# Mutating a minibinder against a Bacillales GNAT family protein

The target was a GNAT family protein from Bacillales.

Target sequence: MLLYLKEMDEINAEKILSWKYEAPYDFYNNECSIEAVWEMLNHSYTAILDNQDEVFGFFCIGDSAQVPIGADFGAYPQGYIDIGIGMNPKFTGQGKGLSFFKFILRQIYEVHGVVPVRLTVATFNTRAIHLYEKLGFVKEKEFCRGDIKFMTMVKGA

Starting binder: MDESLKRLFELLEEFYETPKGKQIRERFKTFEEFRKFYFEDEEAFKEYIDEVFEQNYKELGEEPLYKI

The two are predicted to dock like this:
């Protein structure tokens, strides 16, 4: 699996926003709006393409990777780089998640050094949680947004 | 102007004409005046748009982009 980074652009942002996941992961479906496109262009998102130039996934860092209400529950103490990720549903369920996330971590570490990292995941997403545990993330804080429960997971430097 | 930037301004023009674009129309009487702002000070333009979209999220109760 050969992956490379590309600066997020309007065309790839619209492609990503058009992705449709099967239940129960349709929770992660987005609407293609100017607000969503704008966030992807200006709030620290990076596209990840394969060697056939298809958008394989993306990641984001910082505030854009948080669930804002989590701050009210103390979920986001300083000292971590927050990471958000998405994988093209065309490639999910094929055992590619581990190598995909390792690629992302390497890119982050190359830019920022080996630093503590954090992610936020909906607790129903046991597939992603299992993947993150394999990568050394451990659960830290739970909180709710409406009917959806989230948790943060952290990995030390 | 490359295709990605052209596409962005197409989406912004559509937004400018909608009810959600009201705040922008109050400050910029034409879309061309608004578009010119981008080229005059791209960073100020980005900050302004971030404020507009944040205000709309508050007023409409909409949620930000989801990640997995």
């Amino acid at each position: 699996m050969l992956l490379y980074l590309k600066e997020m652009d309007e065309i790839n942002a619209e492609k990503i926003l058009s992705w449709k996941y099967e239940a129960p992961y349709d929770f992660y479906n987005n609407e293609c709006s100017i607000e969503a496109v704008w966030e992807m262009l200006n709030h620290s998102y990076t596209a990840i393409l394969d060697n056939q130039d298809e958008v394989f996934g993306f990641f984001c860092i910082g505030d854009s990777a948080q669930v804002p209400i989590g701050a009210d529950f103390g979920a986001y103490p300083q000292g971590y780089i927050d990471i958000g990720i998405g994988m093209n549903p065309k490639f999910t369920g094929q055992g590619k998640g581990l190598s995909f996330f390792k690629f992302i971590l390497r890119q982050i570490y190359e830019v920022h050094g080996v630093v503590p990292v954090r992610l936020t995941v909906a607790t129903f997403n046991t597939r992603a949680i299992h993947l993150y545990e394999k990568l050394g993330f451990v659960k830290e804080k739970e909180f709710c947004r409406g009917d959806i429960k989230f948790m943060t997971m952290v990995k030390g430097a | 102007m490359d295709e990605s930037l052209k596409r962005l301004f197409e989406l912004l023009e559509e937004f400018y004409e909608t009810p959600k674009g009201k705040q922008i129309r109050e400050r910029f009487k034409t879309f061309e005046e608004f578009r010119k702002f981008y080229f005059e000070d791209e960073e100020a333009f980005k900050e302004y748009i971030d404020e507009v979209f944040e205000q709309n999220y508050k007023e409409l109760g909409e949620e930000p982009l989801y990640k997995i």

All structures and binding outcomes here came from evaluating computer-modelled interfaces, not from measurements.

## Step 1: Lys46Gln, Tyr57Asn, Tyr66Ser and Ile68Asp

Introduced into the starting binder, the first reference, these mutations were a predicted setback. Originally, Lys46 touched target Trp38 and Asn42, Tyr57 target Glu35, and Tyr66 target Arg145, while Ile68 lay against target Tyr28 and paired backbones with Ile85. The variant could not be placed reliably, so the cause stayed unclear.

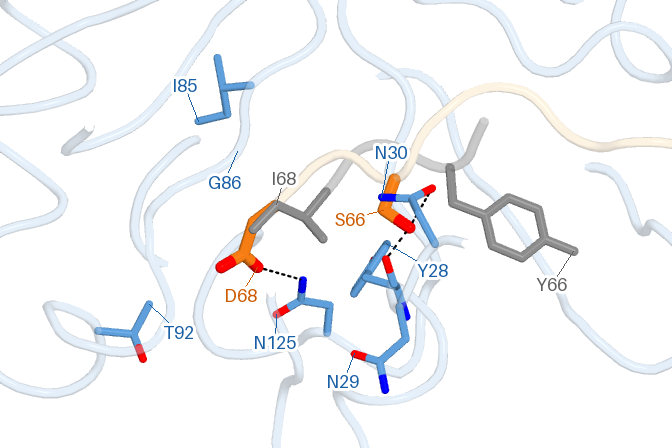
Ile68Asp and Tyr66Ser near target Tyr28, Asn30 and Ile85, with old side chains gray, new ones orange and target residues blue. Only one of the repeated predictions is pictured each time, with dashes for its possible hydrogen bonds; the text follows the consensus of the predictions, so the two can differ.

## Step 2: Leu8Tyr and Leu11Val

For this pair, the model expected binding to fall. In the binder's first helix, Leu8 had met target Glu10, Trp38 and Leu41, and Leu11 target Ile34 and Val37. No dependable complex emerged; enlarging one side chain while shortening the other may have spoiled the fit.

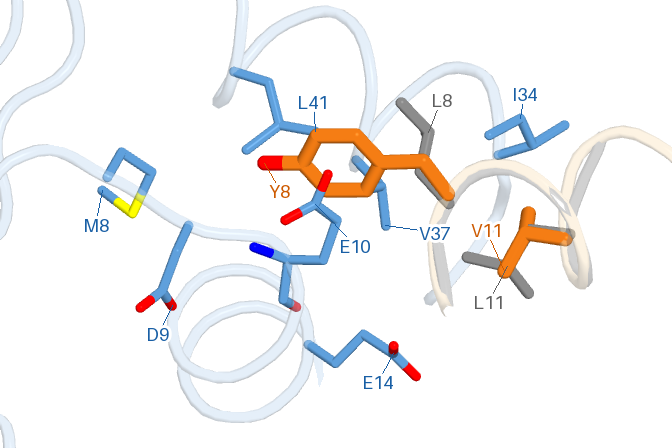
Leu8Tyr and Leu11Val overlaid on the earlier pose, near target Glu10, Ile34, Val37 and Leu41.

## Step 3: Phe15Arg and Pro64Glu

With these in place, the modelled binder appeared to underperform the reference. Phe15 in helix 1 had covered target Ile34, whereas Pro64 in the C-terminal tail only grazed target Glu39. Losing hydrophobic cover was a plausible cause, although the variant's placement was uncertain.

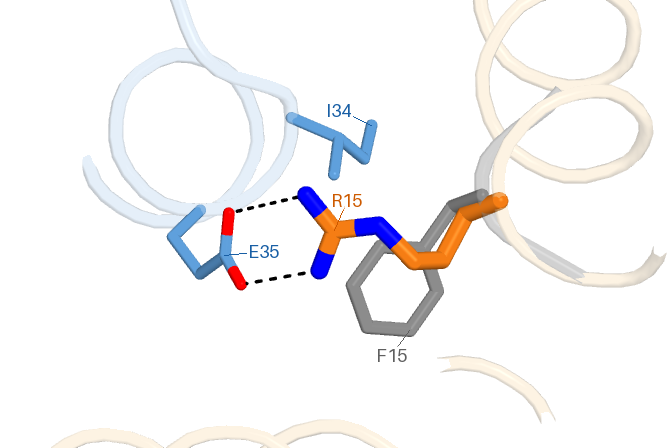
Phe15Arg beside target Ile34 and Glu35.

## Step 4: Leu5Phe and Leu11Ile

Relative to the reference, these helix 1 mutations weakened the predicted interaction. Leu5 had hardly reached target Glu10, but Leu11 sat against target Ile34 and Val37. Like valine, isoleucine branches near the backbone and might fit poorly there, though neither was tried alone and the new contacts were unresolved.

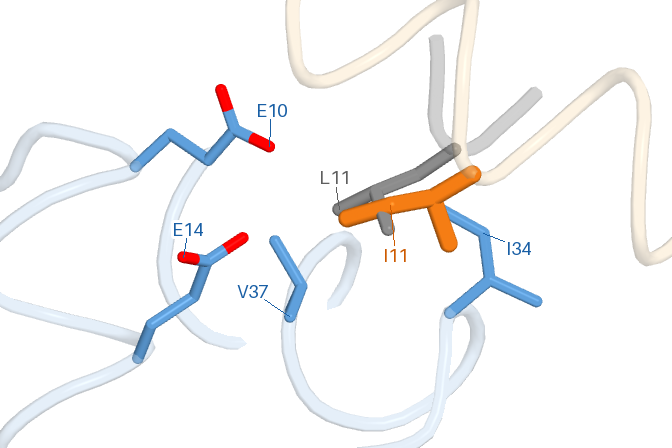
Leu11Ile near target Glu14, Ile34 and Val37.

## Step 5: Tyr66Glu

Once Tyr66Glu was in the sequence, predicted affinity was about unchanged. This tail tyrosine had leaned on target Arg145 and bonded through its backbone to target Asn30. Glutamate instead formed a salt bridge with Arg145 and touched target Phe27, apparently an even trade. It was not kept.

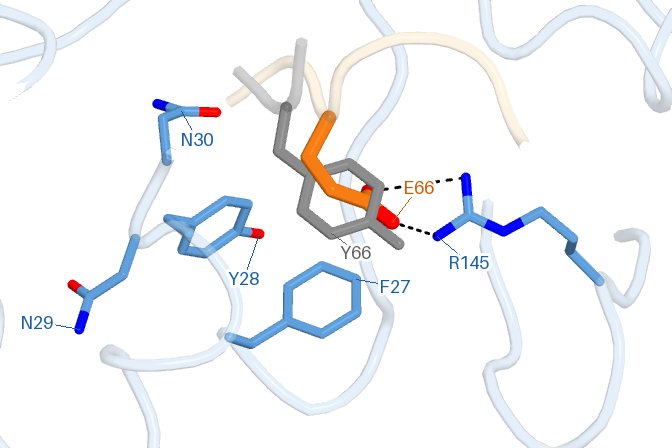
Tyr66Glu among target Phe27, Asn30 and Arg145.

## Step 6: Phe53His

Introduced alone, Phe53His was a setback for computed binding. From helix 4, Phe53 had nestled among target Ile34, Glu35 and Trp38. Histidine gave no trustworthy arrangement, and its smaller, more polar ring probably suited this largely greasy patch less well.

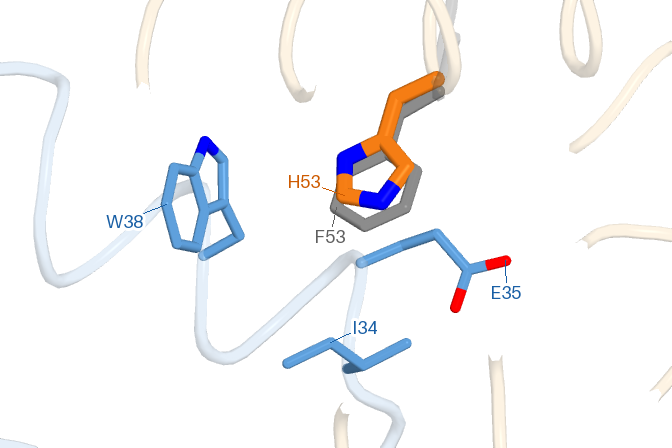
Phe53His beside target Ile34, Glu35 and Trp38.

## Step 7: Phe15Trp and Lys67Pro

For these two, the model expected binding to drop. Phe15 had contacted target Ile34, and the tail's Lys67 had hydrogen-bonded to target Tyr45 and the Ser64 backbone. Proline cannot donate such bonds, but without a reliable structure, tryptophan's bulk also remained a suspect.

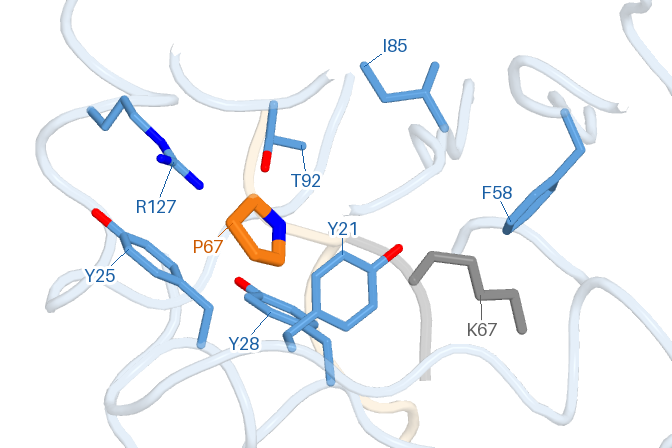
Lys67Pro superimposed on the earlier pose, with target Tyr28, Phe58 and Ile85.

## Step 8: Phe34Leu and Ile68Gln

With this pair in place, the binder was predicted to outbind the starting design, and it became the reference. Gln68 retained isoleucine's contact with target Tyr28 and backbone pairing with Ile85. It added packing and a hydrogen bond with target Tyr21, and its backbone bonded to target Tyr132. Binder position 34, in helix 3, had no lasting target contact either way, making Gln68 the likelier, though unproven, contributor.

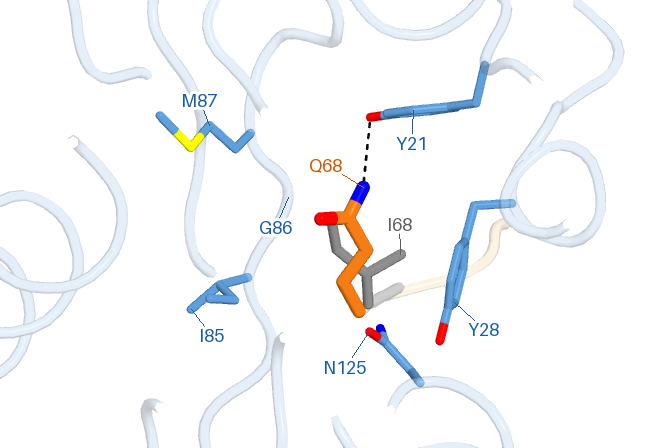
Ile68Gln among target Tyr21, Tyr28 and Ile85.

## Step 9: Leu8Tyr and Phe15Asn

Relative to the new reference, these made the modelled interaction weaker. Tyr8 kept target Trp38 and Leu41 and also reached Glu10 and Ile34, while Asn15 held Ile34 but lost target Glu35. Binder Glu62 also came close to Glu35, so repulsion and the loss of Phe15's ring may have outweighed the added packing.

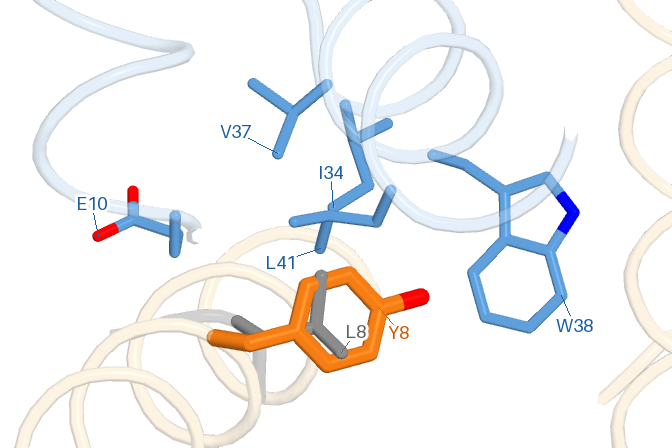
Leu8Tyr near target Glu10, Ile34, Trp38 and Leu41.

## Step 10: Phe45Arg

Once Phe45Arg was in, predicted affinity was far lower. Phe45 had helped helix 4 enclose target Trp38, and the variant found no convincing binding mode. A charged side chain presumably made a poor neighbour for that indole ring.

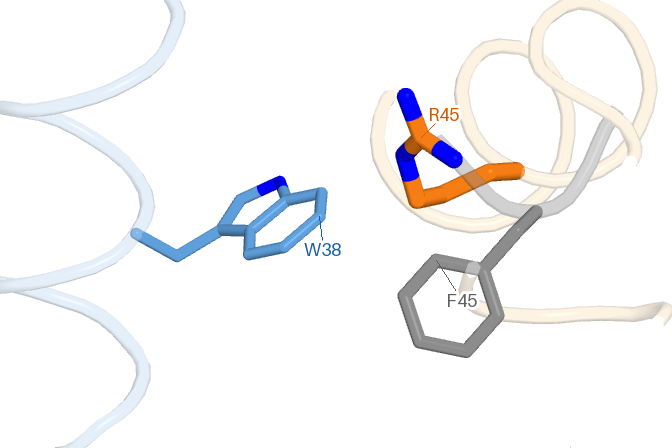
Phe45Arg laid onto the earlier pose beside target Trp38.

## Step 11: Leu8Ile

Introduced into this binder, Leu8Ile was a predicted improvement and was carried forward. Isoleucine stayed on target Leu41 and exchanged Trp38 for Glu10, while binder Leu12 regained a contact with target Ile34 lost in step 8. The altered branching may have seated helix 1 better.

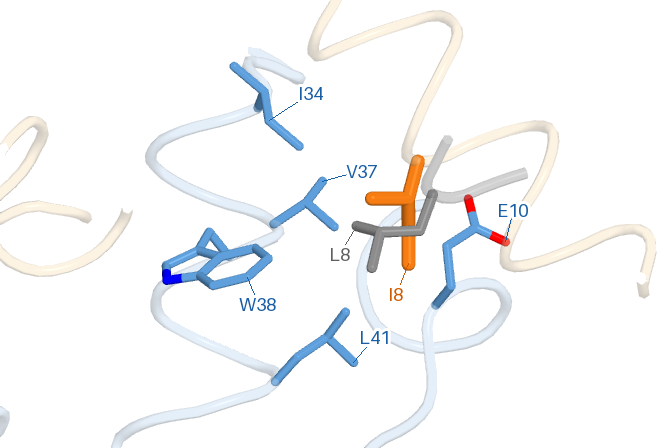
Leu8Ile near target Glu10, Trp38 and Leu41.

## Step 12: Glu17Gln, Pro19Glu, Arg35Gln and Tyr57Arg

For this set, the model expected binding to rise, and all four joined the reference. Tyr57 in helix 4 had rested on target Glu35, but Arg57 made no persistent contact, nor did the other three positions before or after. The contacts did not explain the gain.

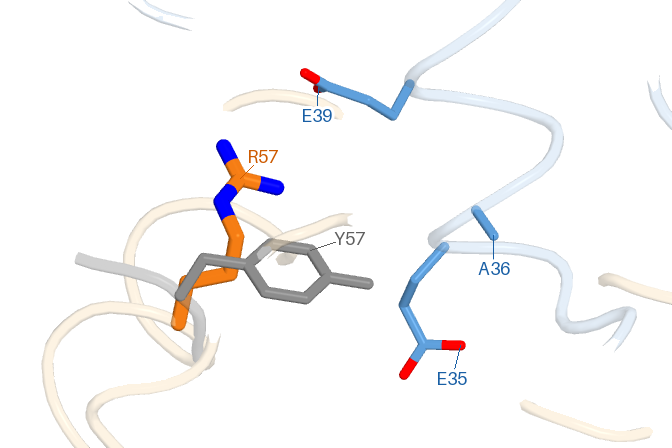
Tyr57Arg with target Glu35, Ala36 and Glu39.

## Step 13: Lys36Glu, Asp50Ser, Leu65Tyr and Gln68Ile

With these in place, the binder appeared to trail the reference in predicted binding. Ser50 kept aspartate's hydrogen bond to target Trp38 but lost the one to His43. Tyr65 touched target Ala36 instead of Glu39, Met40 and Tyr45, and Ile68 lacked the hydrogen bonds Gln68 had made. Any of these losses could have mattered; binder position 36 stayed off the interface.

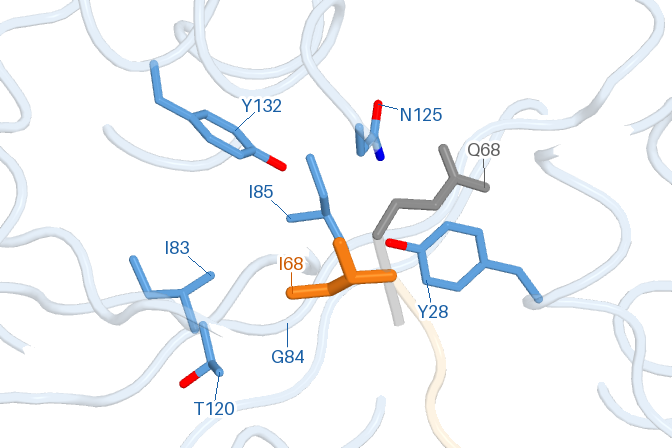
Gln68Ile among target Tyr28, Ile85 and Tyr132.

## Step 14: Phe53Asp

Relative to the reference, Phe53Asp made the predicted interaction much weaker, leaving no credible complex. Together with the histidine result, this suggested that target Ile34 and Trp38 needed a large nonpolar partner. Target Glu35 may also have repelled the carboxylate.

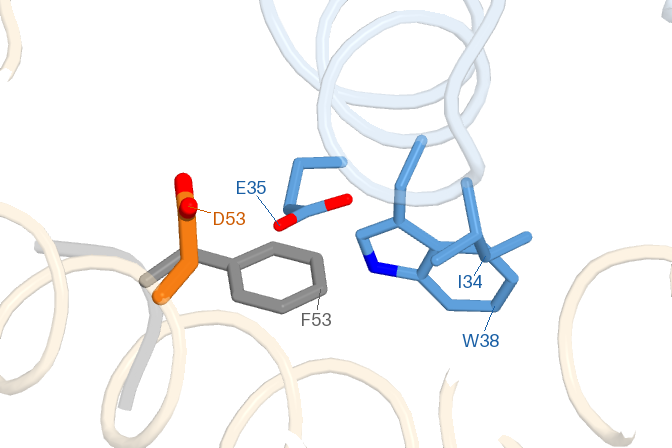
Phe53Asp with target Ile34, Glu35 and Trp38.

## Step 15: Phe15Arg

Once Phe15Arg was in by itself, computed affinity was far lower. Arginine still touched target Ile34 and Glu35 and even formed a salt bridge with Glu35, but binder Lys20 lost its own bridge to that residue. The binder seemingly gave up aromatic packing for no net electrostatic gain.

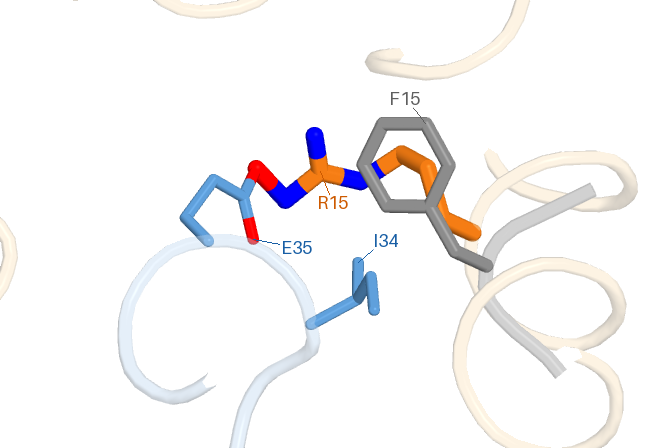
Phe15Arg next to target Ile34 and Glu35.

## Step 16: Gln68Phe

Introduced at the C-terminus, Gln68Phe was roughly neutral for predicted binding, and glutamine stayed. Phenylalanine preserved the packing against target Tyr21 and Tyr28 and the backbone bonds to Ile85 and Tyr132. The hydrogen bond to Tyr21 disappeared and seemed dispensable, although a new salt bridge from binder Lys67 to target Glu39 may have compensated.

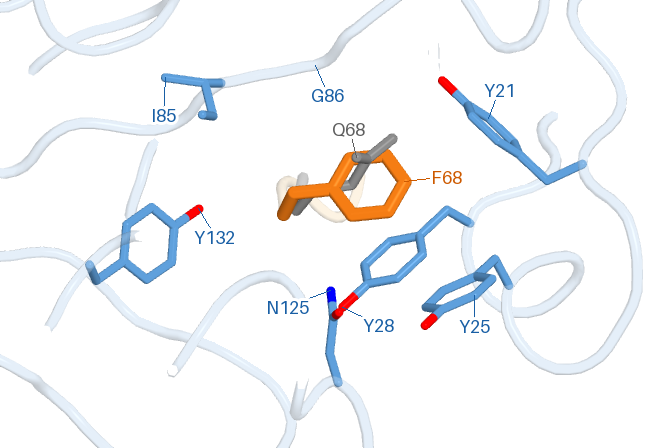
Gln68Phe among target Tyr21, Tyr28, Ile85 and Tyr132.

## Step 17: Lys46Ala, Phe53Met, Leu65Tyr and Gln68Val

For this combination, the model expected binding to fall sharply. Ala46 still touched target Trp38, but Met53 did not. Tyr65 left leucine's site and only brushed target Asn30, while Val68 traded glutamine's whole network for target Gly84. With both helix 4 and the tail disturbed, no single mutation could be blamed.

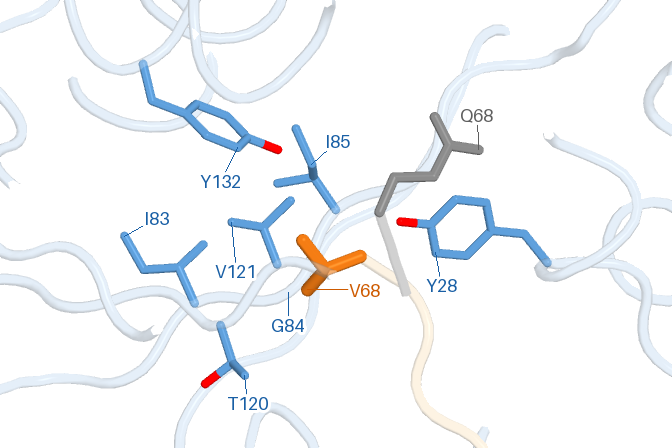
Gln68Val near target Tyr28, Gly84 and Ile85.

## Step 18: Phe53Tyr and Lys67Phe

Relative to the reference, this pair made the computed interaction far weaker. Tyr53 lost target Ile34, as did binder Leu12. Phe67 spread over more of the site around target Tyr45, Phe58 and Cys60, but gave up lysine's hydrogen bonds to Tyr45 and Ser64. Broader packing apparently could not offset these losses.

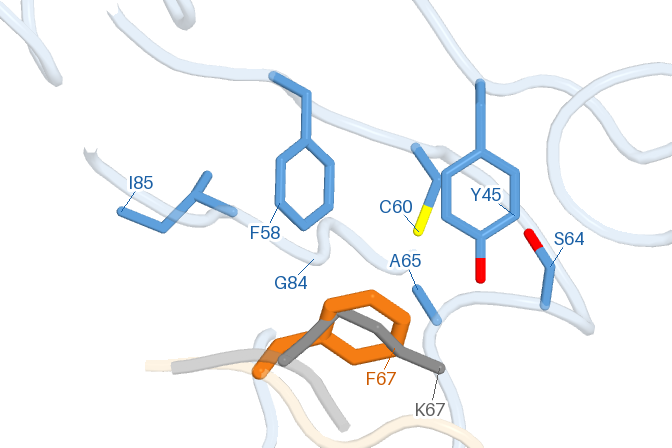
Lys67Phe among target Tyr45, Phe58, Cys60 and Ser64.

## Step 19: Lys6Arg, Ile8Leu, Thr18Ser and Gln35Glu

Once these were in, predicted affinity was lower. Of the four positions, only 8 steadily touched the target, where leucine kept Leu41 and swapped Glu10 for Ile34 and Trp38. This agreed with step 11's preference for isoleucine, although the other mutations could have contributed.

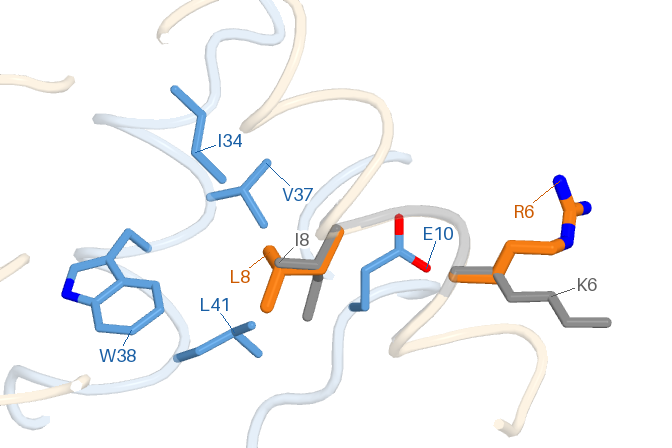
Ile8Leu and Lys6Arg with target Glu10, Ile34, Trp38 and Leu41.

## The resulting design

The best design was the reference from step 12, predicted to bind far better than the start. It carried Leu8Ile, Glu17Gln, Pro19Glu, Phe34Leu, Arg35Gln, Tyr57Arg and Ile68Gln.

Final binder: MDESLKRIFELLEEFYQTEKGKQIRERFKTFEELQKFYFEDEEAFKEYIDEVFEQNRKELGEEPLYKQ

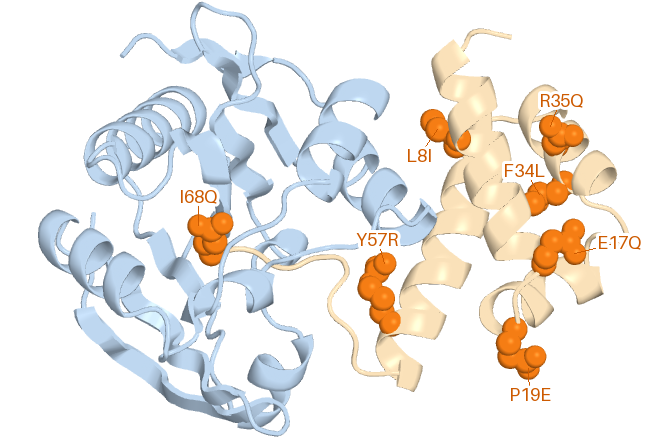
The final complex, with the target pale blue, the binder pale orange and side chains differing from the start as orange spheres.

## What this target wanted

The predictions favored hydrophobic cover over target Ile34, Trp38 and Leu41, supplied by phenylalanines at binder positions 15, 45 and 53 and isoleucine at 8, alongside Leu11 and Leu12. Polar contacts bordered this patch, with binder Asp50 bonding to target Trp38 and His43, and binder Lys20 pairing with target Glu35.

In the binder's tail, they favored Leu65 and a hydrogen-bonding Lys67, although neither was mutated alone. Position 66 accepted tyrosine or glutamate. Position 68 accepted glutamine or phenylalanine, both of which reached target Tyr21 and Tyr28 while keeping backbone bonds to Ile85 and Tyr132.

The clearest things to avoid were arginine at binder position 15 or 45 and aspartate or histidine at 53. Even where it brought a new salt bridge, replacing one of those phenylalanines with a charged residue was predicted to be very costly.